Scientist: What surface does this nanobody cover on its target, an anti-sigma factor antagonist from Hyphomicrobiales?

Target: MHIEREQLGSEVVLKVAGRLDTPNAKPFEASLMEVVTTTDGGLLVNLAGVDYVSSSGLRALLVAGKAMRTAKRKLTLSSLQPQIREVFDISGFSTLFEIT

Starting nanobody: QVQLQESGGGLVQPGGSLRLSCAASGFTFDLAAMSWVRQAPGEGREWVSYINQIDETRYYADSVKGRFTIARDNVKNTLYLLMDSLKSDDTAVYYCARVTGHISEDPPPRSAAVWGQGTQVTVSS

Modelled complex:
Amino acid sequence: MHIEREQLGSEVVLKVAGRLDTPNAKPFEASLMEVVTTTDGGLLVNLAGVDYVSSSGLRALLVAGKAMRTAKRKLTLSSLQPQIREVFDISGFSTLFEIT
Amino acid sequence: QVQLQESGGGLVQPGGSLRLSCAASGFTFDLAAMSWVRQAPGEGREWVSYINQIDETRYYADSVKGRFTIARDNVKNTLYLLMDSLKSDDTAVYYCARVTGHISEDPPPRSAAVWGQGTQVTVSS
Repeated sequence: MHIEREQLGSEVVLKVAGRLDTPNAKPFEASLMEVVTTTDGGLLVNLAGVDYVSSSGLRALLVAGKAMRTAKRKLTLSSLQPQIREVFDISGFSTLFEIT
Repeated sequence: QVQLQESGGGLVQPGGSLRLSCAASGFTFDLAAMSWVRQAPGEGREWVSYINQIDETRYYADSVKGRFTIARDNVKNTLYLLMDSLKSDDTAVYYCARVTGHISEDPPPRSAAVWGQGTQVTVSS
């Protein structure tokens, strides 16, 4: 799993690649929460390079998503591969996040 | 395997109150959106209420707004429906449901993957 970070104005972009599976869930959550706790702006998570997501990966997004909602900050997911989008739809996640 | 067990139904007079519970097991409860659905005799299932898994935002069918309250306890893996000001039209079997995701312009869930066995609520004078 690889994560590239970019600052674009007041927004942070995280470009994630690889598998959001059980071994990678904690590192992924930690990367999300570092942005949440050290910045004040929006967060865009680009998932174009992600080809697998487990329940542990989904939990990492919930943790960060909840923190961002509490702070009234925007969290957006982008570029979901079709099979990942289907997992989000089946899991009830599609209504929780802005997805572009 | 996913299991949902409803309880707390019964016979109540109009204007009365009931508290329904739904014990969940076999899945990660705190990752799931949950709902209550009801079915009156000879009718299809009617969505009643929904609560999401991220911040517990709640939604209600117009027919129950202001009278029913949905709540969840992620420690006990339990979903609740507090029903006040019950009417004869509320008579139904009430089902707890794990919501499968669906994109909608309105937030109410449109489908559910798993249903419990139901608990009967009867409102009669």

Colleague: A largely helical patch, where the target's hydrophobic Leu62, Leu96 and Phe97 lie among the charged Arg59, Lys66, Arg69 and Asp89. All structures and binding outcomes here are computed predictions, not measurements. Numbering is sequential along each chain, with no antibody scheme.

Scientist: The starting nanobody is the current lead. Its Asp55, in CDR2, forms a salt bridge with target Arg69. Does Asp55 to Glu improve binding?

Colleague: No, predicted binding declines, and no reliable pose emerges. The charge is unchanged, so the extra length may misalign the bridge.

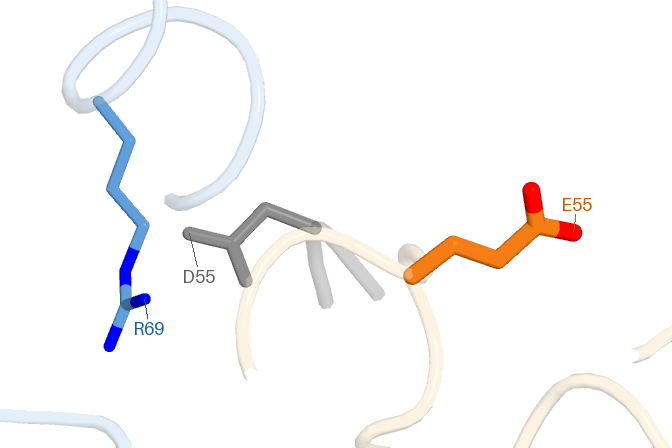
Asp55 to Glu overlaid on the earlier pose by target Arg69, with the old side chain gray, the new orange and target residues blue. Each close-up shows one of several predicted models, with close polar atoms joined by dashes; the text goes by what most predictions agree on, which may be fewer bonds.

Scientist: In CDR2, Ile54 rests against target Leu62, Gly65, Lys66, Arg69, Leu96 and Phe97. In CDR3, Thr100 grazes target Asp89, Ile90 and Gly92. Would Ile54 to Glu with Thr100 to Asn make a poorer binder?

Colleague: Yes, a far poorer one by prediction, with no clear placement. Burying a charge is a plausible cause, though this variant cannot separate the edits.

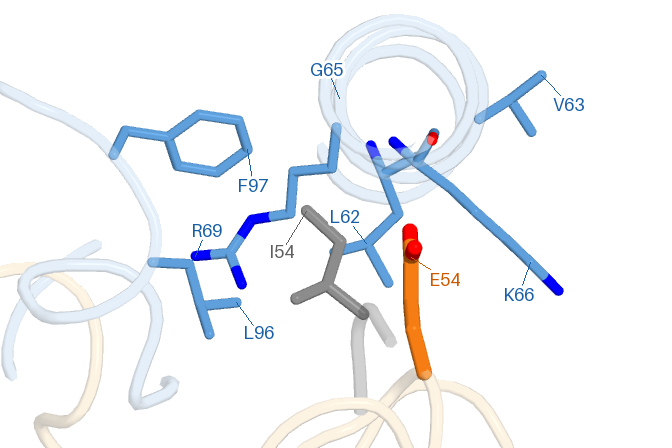
Ile54 to Glu overlaid on the earlier pose, near target Leu62, Leu96 and Phe97.

Scientist: What is your verdict on Ile54 to Glu alone, in that same pocket?

Colleague: Unfavourable; modelled binding drops sharply, so this edit suffices for a large loss. Its contacts are uncertain, but hydrophobic neighbours probably cannot compensate a carboxylate for shedding water.

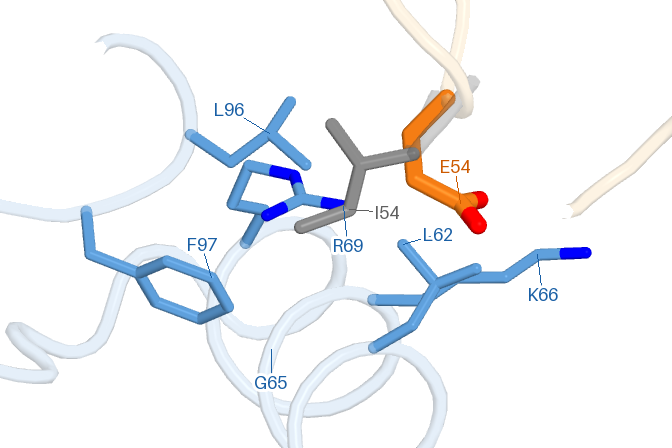
Ile54 to Glu among target Leu62, Lys66, Leu96 and Phe97.

Scientist: Is Thr100 to Trp, at that light contact around target Ile90, worse than the current lead?

Colleague: Yes, it is predicted to be worse. No dependable pose shows why, though the indole may need more room than it has.

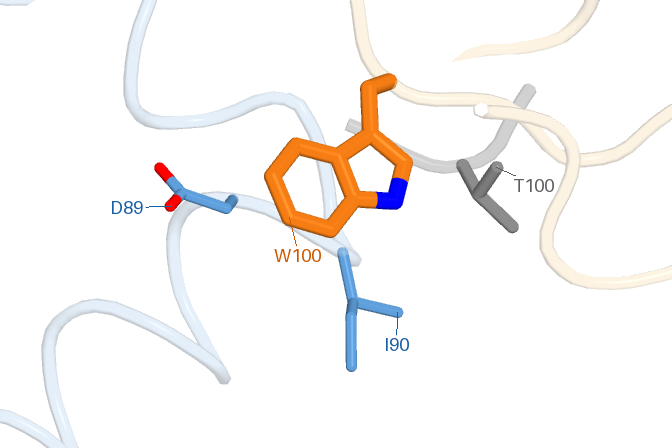
Thr100 to Trp beside target Asp89 and Ile90.

Scientist: CDR1's Asp30 forms a salt bridge with target Arg59, and CDR2's Gln53 lies against target Leu62 and Leu96. How do Asp30 to Glu and Gln53 to Phe together alter recognition?

Colleague: Predicted recognition worsens greatly, and the pose is unresolved. A longer acid might strain the bridge, or the rigid ring might crowd the leucines.

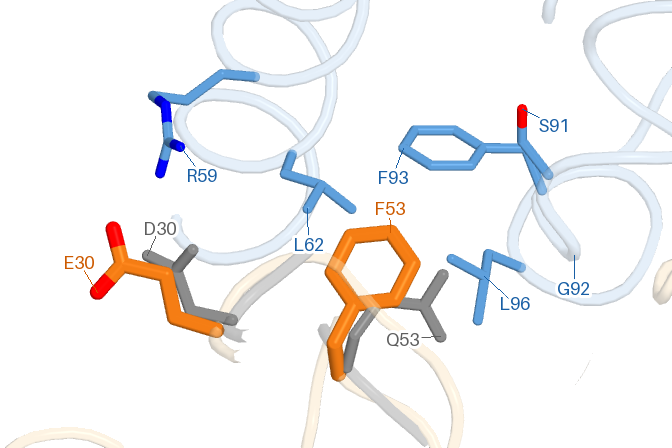
Asp30 to Glu and Gln53 to Phe overlaid on the earlier pose, near target Arg59, Leu62 and Leu96.

Scientist: How would you classify Ile54 to Tyr, in the pocket by target Leu62 and Phe97?

Colleague: Strongly affinity-reducing in the model. Without a trustworthy pose, I can only infer that a broad, polar-tipped ring fits less well than compact isoleucine.

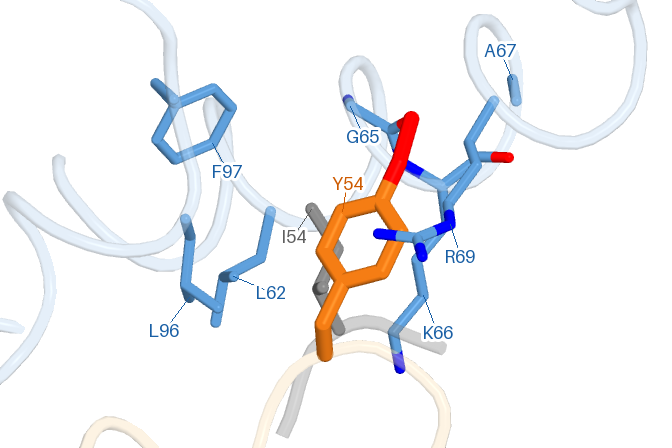
Ile54 to Tyr among target Leu62, Gly65, Lys66 and Phe97.

Scientist: Does Gln53 to Asn, against target Leu62 and Leu96, improve on the current lead?

Colleague: No, computed binding declines steeply, with no settled arrangement. The amide remains, which suggests that glutamine's reach matters.

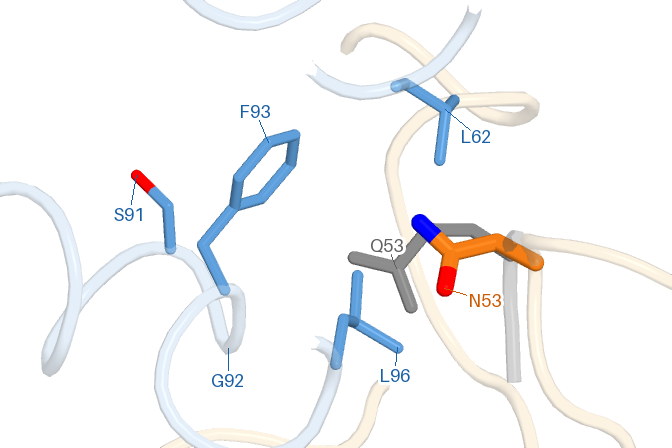
Gln53 to Asn near target Leu62, Ser91 and Leu96.

Scientist: Suppose CDR2 carries Asp55 to Phe and Thr57 to Ile. The aspartate pairs with target Arg69, which the threonine just brushes. Is the binder poorer?

Colleague: Yes, it is expected to be much poorer, and its contacts are unclear. Losing the salt bridge is a likely cost, but either edit could contribute.

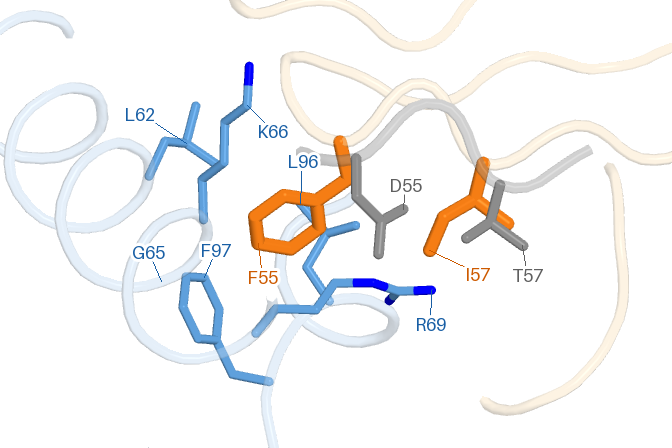
Asp55 to Phe and Thr57 to Ile, with target Lys66, Arg69 and Leu96.

Scientist: And your verdict on Asp55 to Lys, opposite that same arginine?

Colleague: Unfavourable; predicted binding goes far down. No firm pose results, but two positive charges would presumably repel where opposite ones attract.

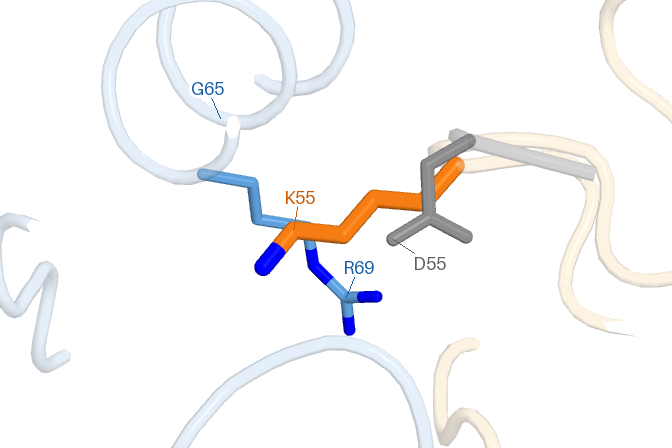
Asp55 to Lys overlaid on the earlier pose, by target Gly65 and Arg69.

Scientist: CDR1's Leu31 sits against target Ser55, Arg59 and Leu62, while CDR3's Ile103 has no consistent partner. Is Leu31 to Glu with Ile103 to Arg worse than the current lead?

Colleague: Yes, far worse in the model, which cannot place it convincingly. I suspect lost hydrophobic packing at binder position 31, though the edits are not separated.

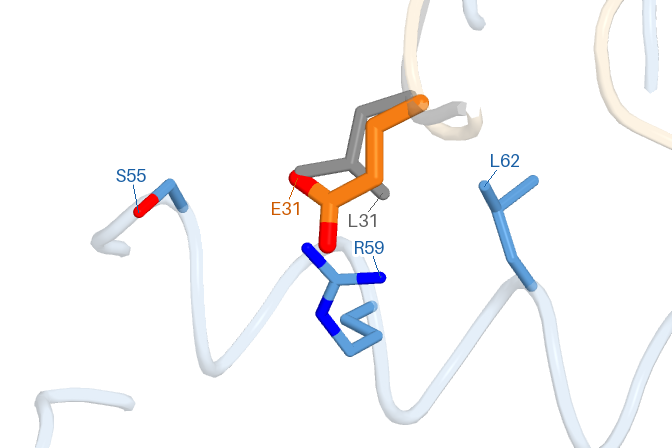
Leu31 to Glu overlaid on the earlier pose, by target Ser55, Arg59 and Leu62.

Scientist: How does Gln53 to His, beside target Leu62 and Leu96, alter recognition?

Colleague: Computed recognition worsens greatly, leaving the geometry in doubt. Histidine is polar too, but its ring probably cannot follow glutamine's slender, flexible path.

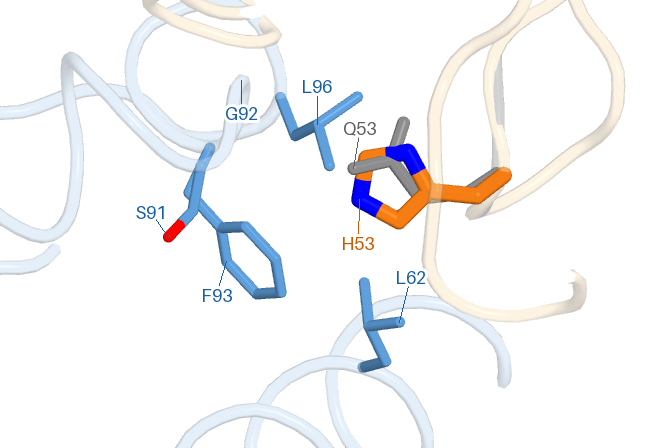
Gln53 to His overlaid on the earlier pose, near target Leu62, Ser91 and Leu96.

Scientist: CDR1's Thr28 skims target Arg59. How would you classify Thr28 to Asn?

Colleague: Affinity-enhancing by prediction, so this variant becomes the current lead. Asn28 lightly meets target Ser55 as well as Arg59. An amide may suit this polar edge, although such faint contacts explain little.

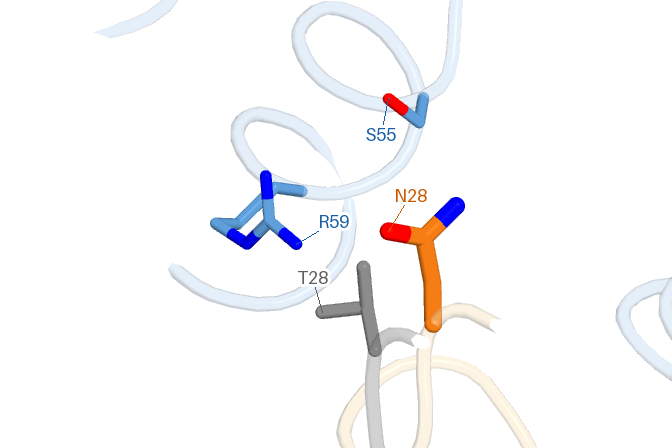
Thr28 to Asn beside target Ser55 and Arg59.

Scientist: The binder's Leu31 now lies against target Ser55 and Arg59, and its Ile54 still fills the pocket. Does Leu31 to His with Ile54 to Met improve binding?

Colleague: No, predicted binding falls far below the current lead's, with no credible pose. Both edits replace branched aliphatic side chains, so either could spoil a close fit.

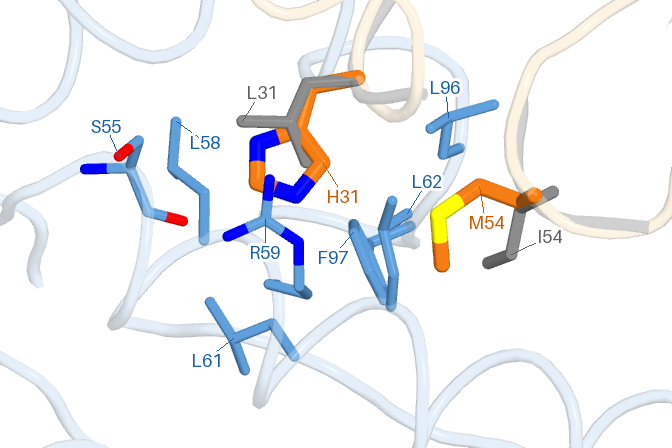
Leu31 to His and Ile54 to Met overlaid on the earlier pose, with target Arg59, Leu62 and Phe97.

Scientist: Suppose that same Leu31 goes to Ile, along with His102 to Tyr in CDR3, where histidine grazes target Asp89. Would the binder be poorer?

Colleague: No, it is predicted to be better, and both edits join Asn28 in the current lead. Ile31 keeps target Ser55 and Arg59 and adds Leu58, Leu62 and Phe93, while Tyr102 rests on target Thr95. Fuller hydrophobic packing may help, but neither edit can claim the gain alone.

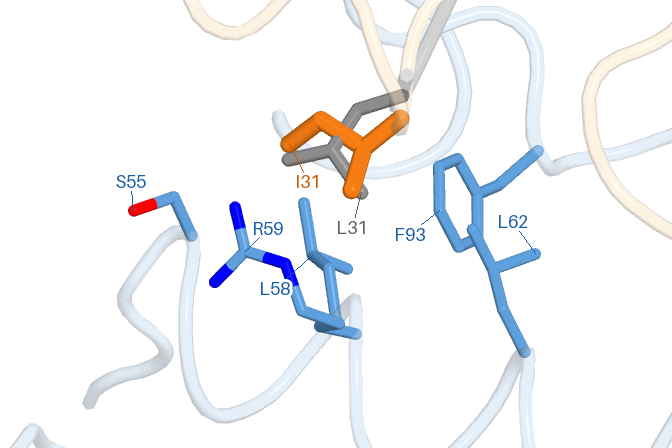
Leu31 to Ile among target Ser55, Leu58, Arg59, Leu62 and Phe93.

Scientist: The binder's Ile103 now brushes target Thr95. What is your verdict on Ile103 to Gly?

Colleague: Favourable; modelled binding goes up, and the edit is carried forward. Gly103 has no lasting target contact, and neighbouring Tyr102 loses its packing against Thr95, so contacts don't explain the gain. Perhaps glycine lets CDR3 relax.

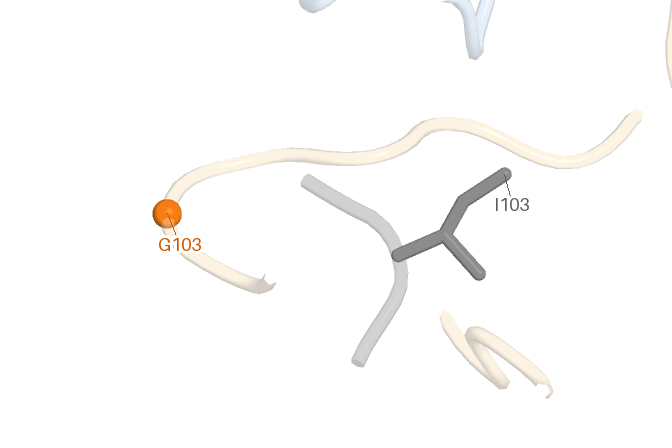
Ile103 to Gly, with the old binder overlaid on the new pose and no target residue close enough to draw.

Scientist: CDR2's Asn52 leans on target Leu96. Is Asn52 to Arg worse than the current lead?

Colleague: Yes, far worse by prediction, and its placement is uncertain. A long cation may crowd that leucine or be repelled by target Arg69.

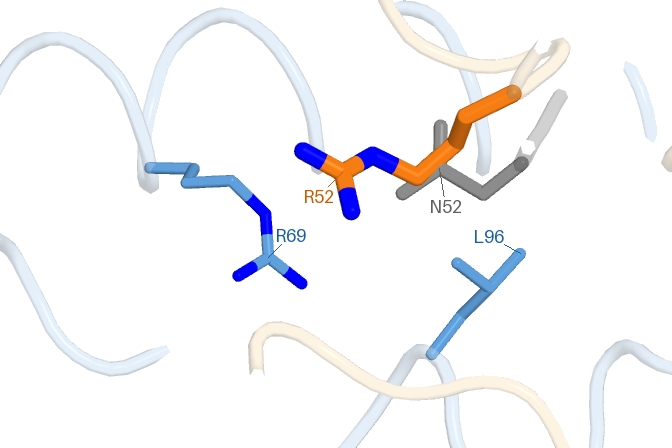
Asn52 to Arg near target Arg69 and Leu96.

Scientist: How does Asn52 to Asp, at the same leucine contact, alter recognition?

Colleague: Modelled recognition worsens sharply, with no definite pose. Size hardly changes, so this spot may tolerate charge of either sign poorly.

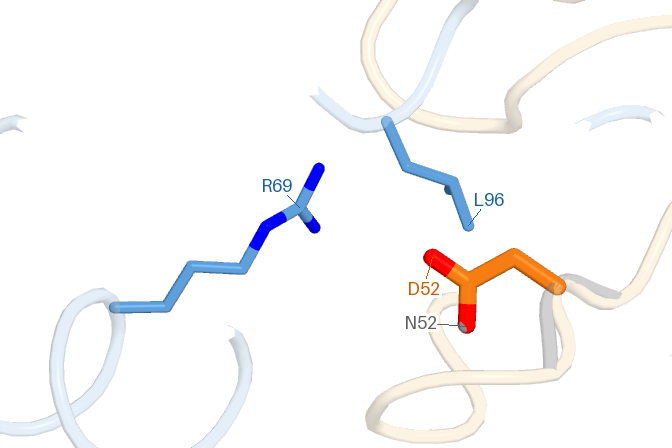
Asn52 to Asp overlaid on the earlier pose, near target Arg69 and Leu96.

Scientist: The binder's Gln53 touches target Leu62 and Leu96 and now hydrogen-bonds to the backbone of target Ser91, while Ile54 occupies its usual pocket. How would you classify Gln53 to Phe with Ile54 to Lys?

Colleague: Strongly affinity-reducing, as computed. The new contacts are unknown, but phenylalanine cannot make that hydrogen bond, and lysine would bring charge into the pocket. Either could be responsible.

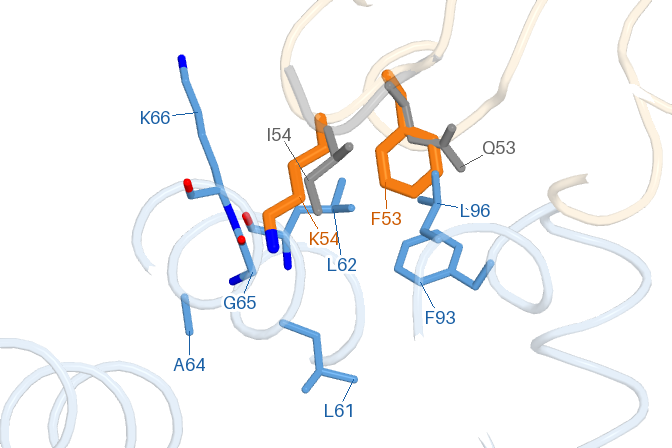
Gln53 to Phe and Ile54 to Lys overlaid on the earlier pose, with target Leu62, Lys66, Phe93 and Leu96.

Scientist: The current lead's Asp55 still pairs with target Arg69. Does Asp55 to Glu improve binding in this background?

Colleague: No, predicted binding declines, this time by a wide margin, and the pose is again unreliable. The bridge seems to depend on length as well as charge.

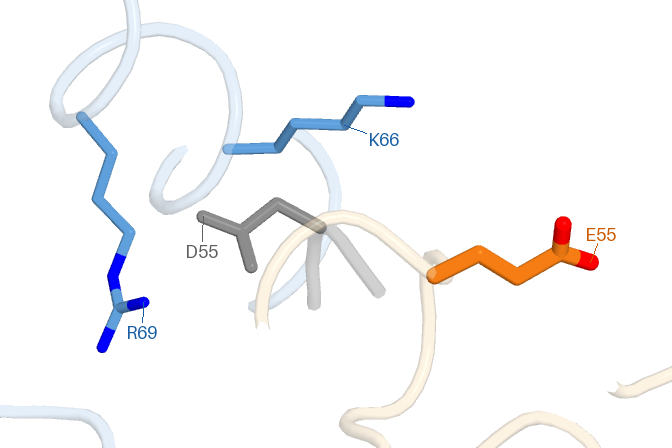
Asp55 to Glu overlaid on the earlier pose, by target Lys66 and Arg69.

Scientist: Which variant ranks best overall?

Colleague: The one carrying Thr28 to Asn, Leu31 to Ile, His102 to Tyr and Ile103 to Gly. It is predicted to bind far better than the starting nanobody, with moderate confidence in its interface.

Its sequence: QVQLQESGGGLVQPGGSLRLSCAASGFNFDIAAMSWVRQAPGEGREWVSYINQIDETRYYADSVKGRFTIARDNVKNTLYLLMDSLKSDDTAVYYCARVTGYGSEDPPPRSAAVWGQGTQVTVSS

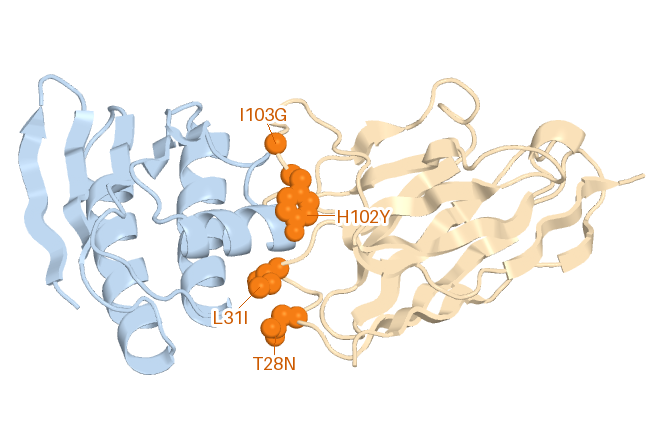
The whole final complex, with the target pale blue, the binder pale orange and side chains that differ from the start as orange spheres.

Scientist: So what does this target want from a binder?

Colleague: The predictions favour a closely fitted CDR2. That means neutral Asn52 against target Leu96, Gln53 long enough to reach the backbone of target Ser91, compact hydrophobic Ile54 among target Leu62, Leu96 and Phe97, and short, acidic Asp55 opposite target Arg69.

In CDR1, the favoured design sets polar Asn28 on target Ser55, acidic Asp30 against target Arg59, and branched Ile31 into target Leu58, Leu62 and Phe93. In CDR3, Gly101 makes a backbone-to-backbone hydrogen bond with target Asp89, while Thr100, Tyr102 and Pro109 meet target Ile90, Asp89 and Thr95 respectively. Binder position 103 appears to need no side chain.

On the binder, the predictions argue against charge at 52, a shorter amide or a ring at 53, an acid or bulky aromatic at 54, a longer acid or a positive charge at 55, and tryptophan at 100. Glutamate and histidine at 31 also look unpromising, though that evidence comes only from paired edits.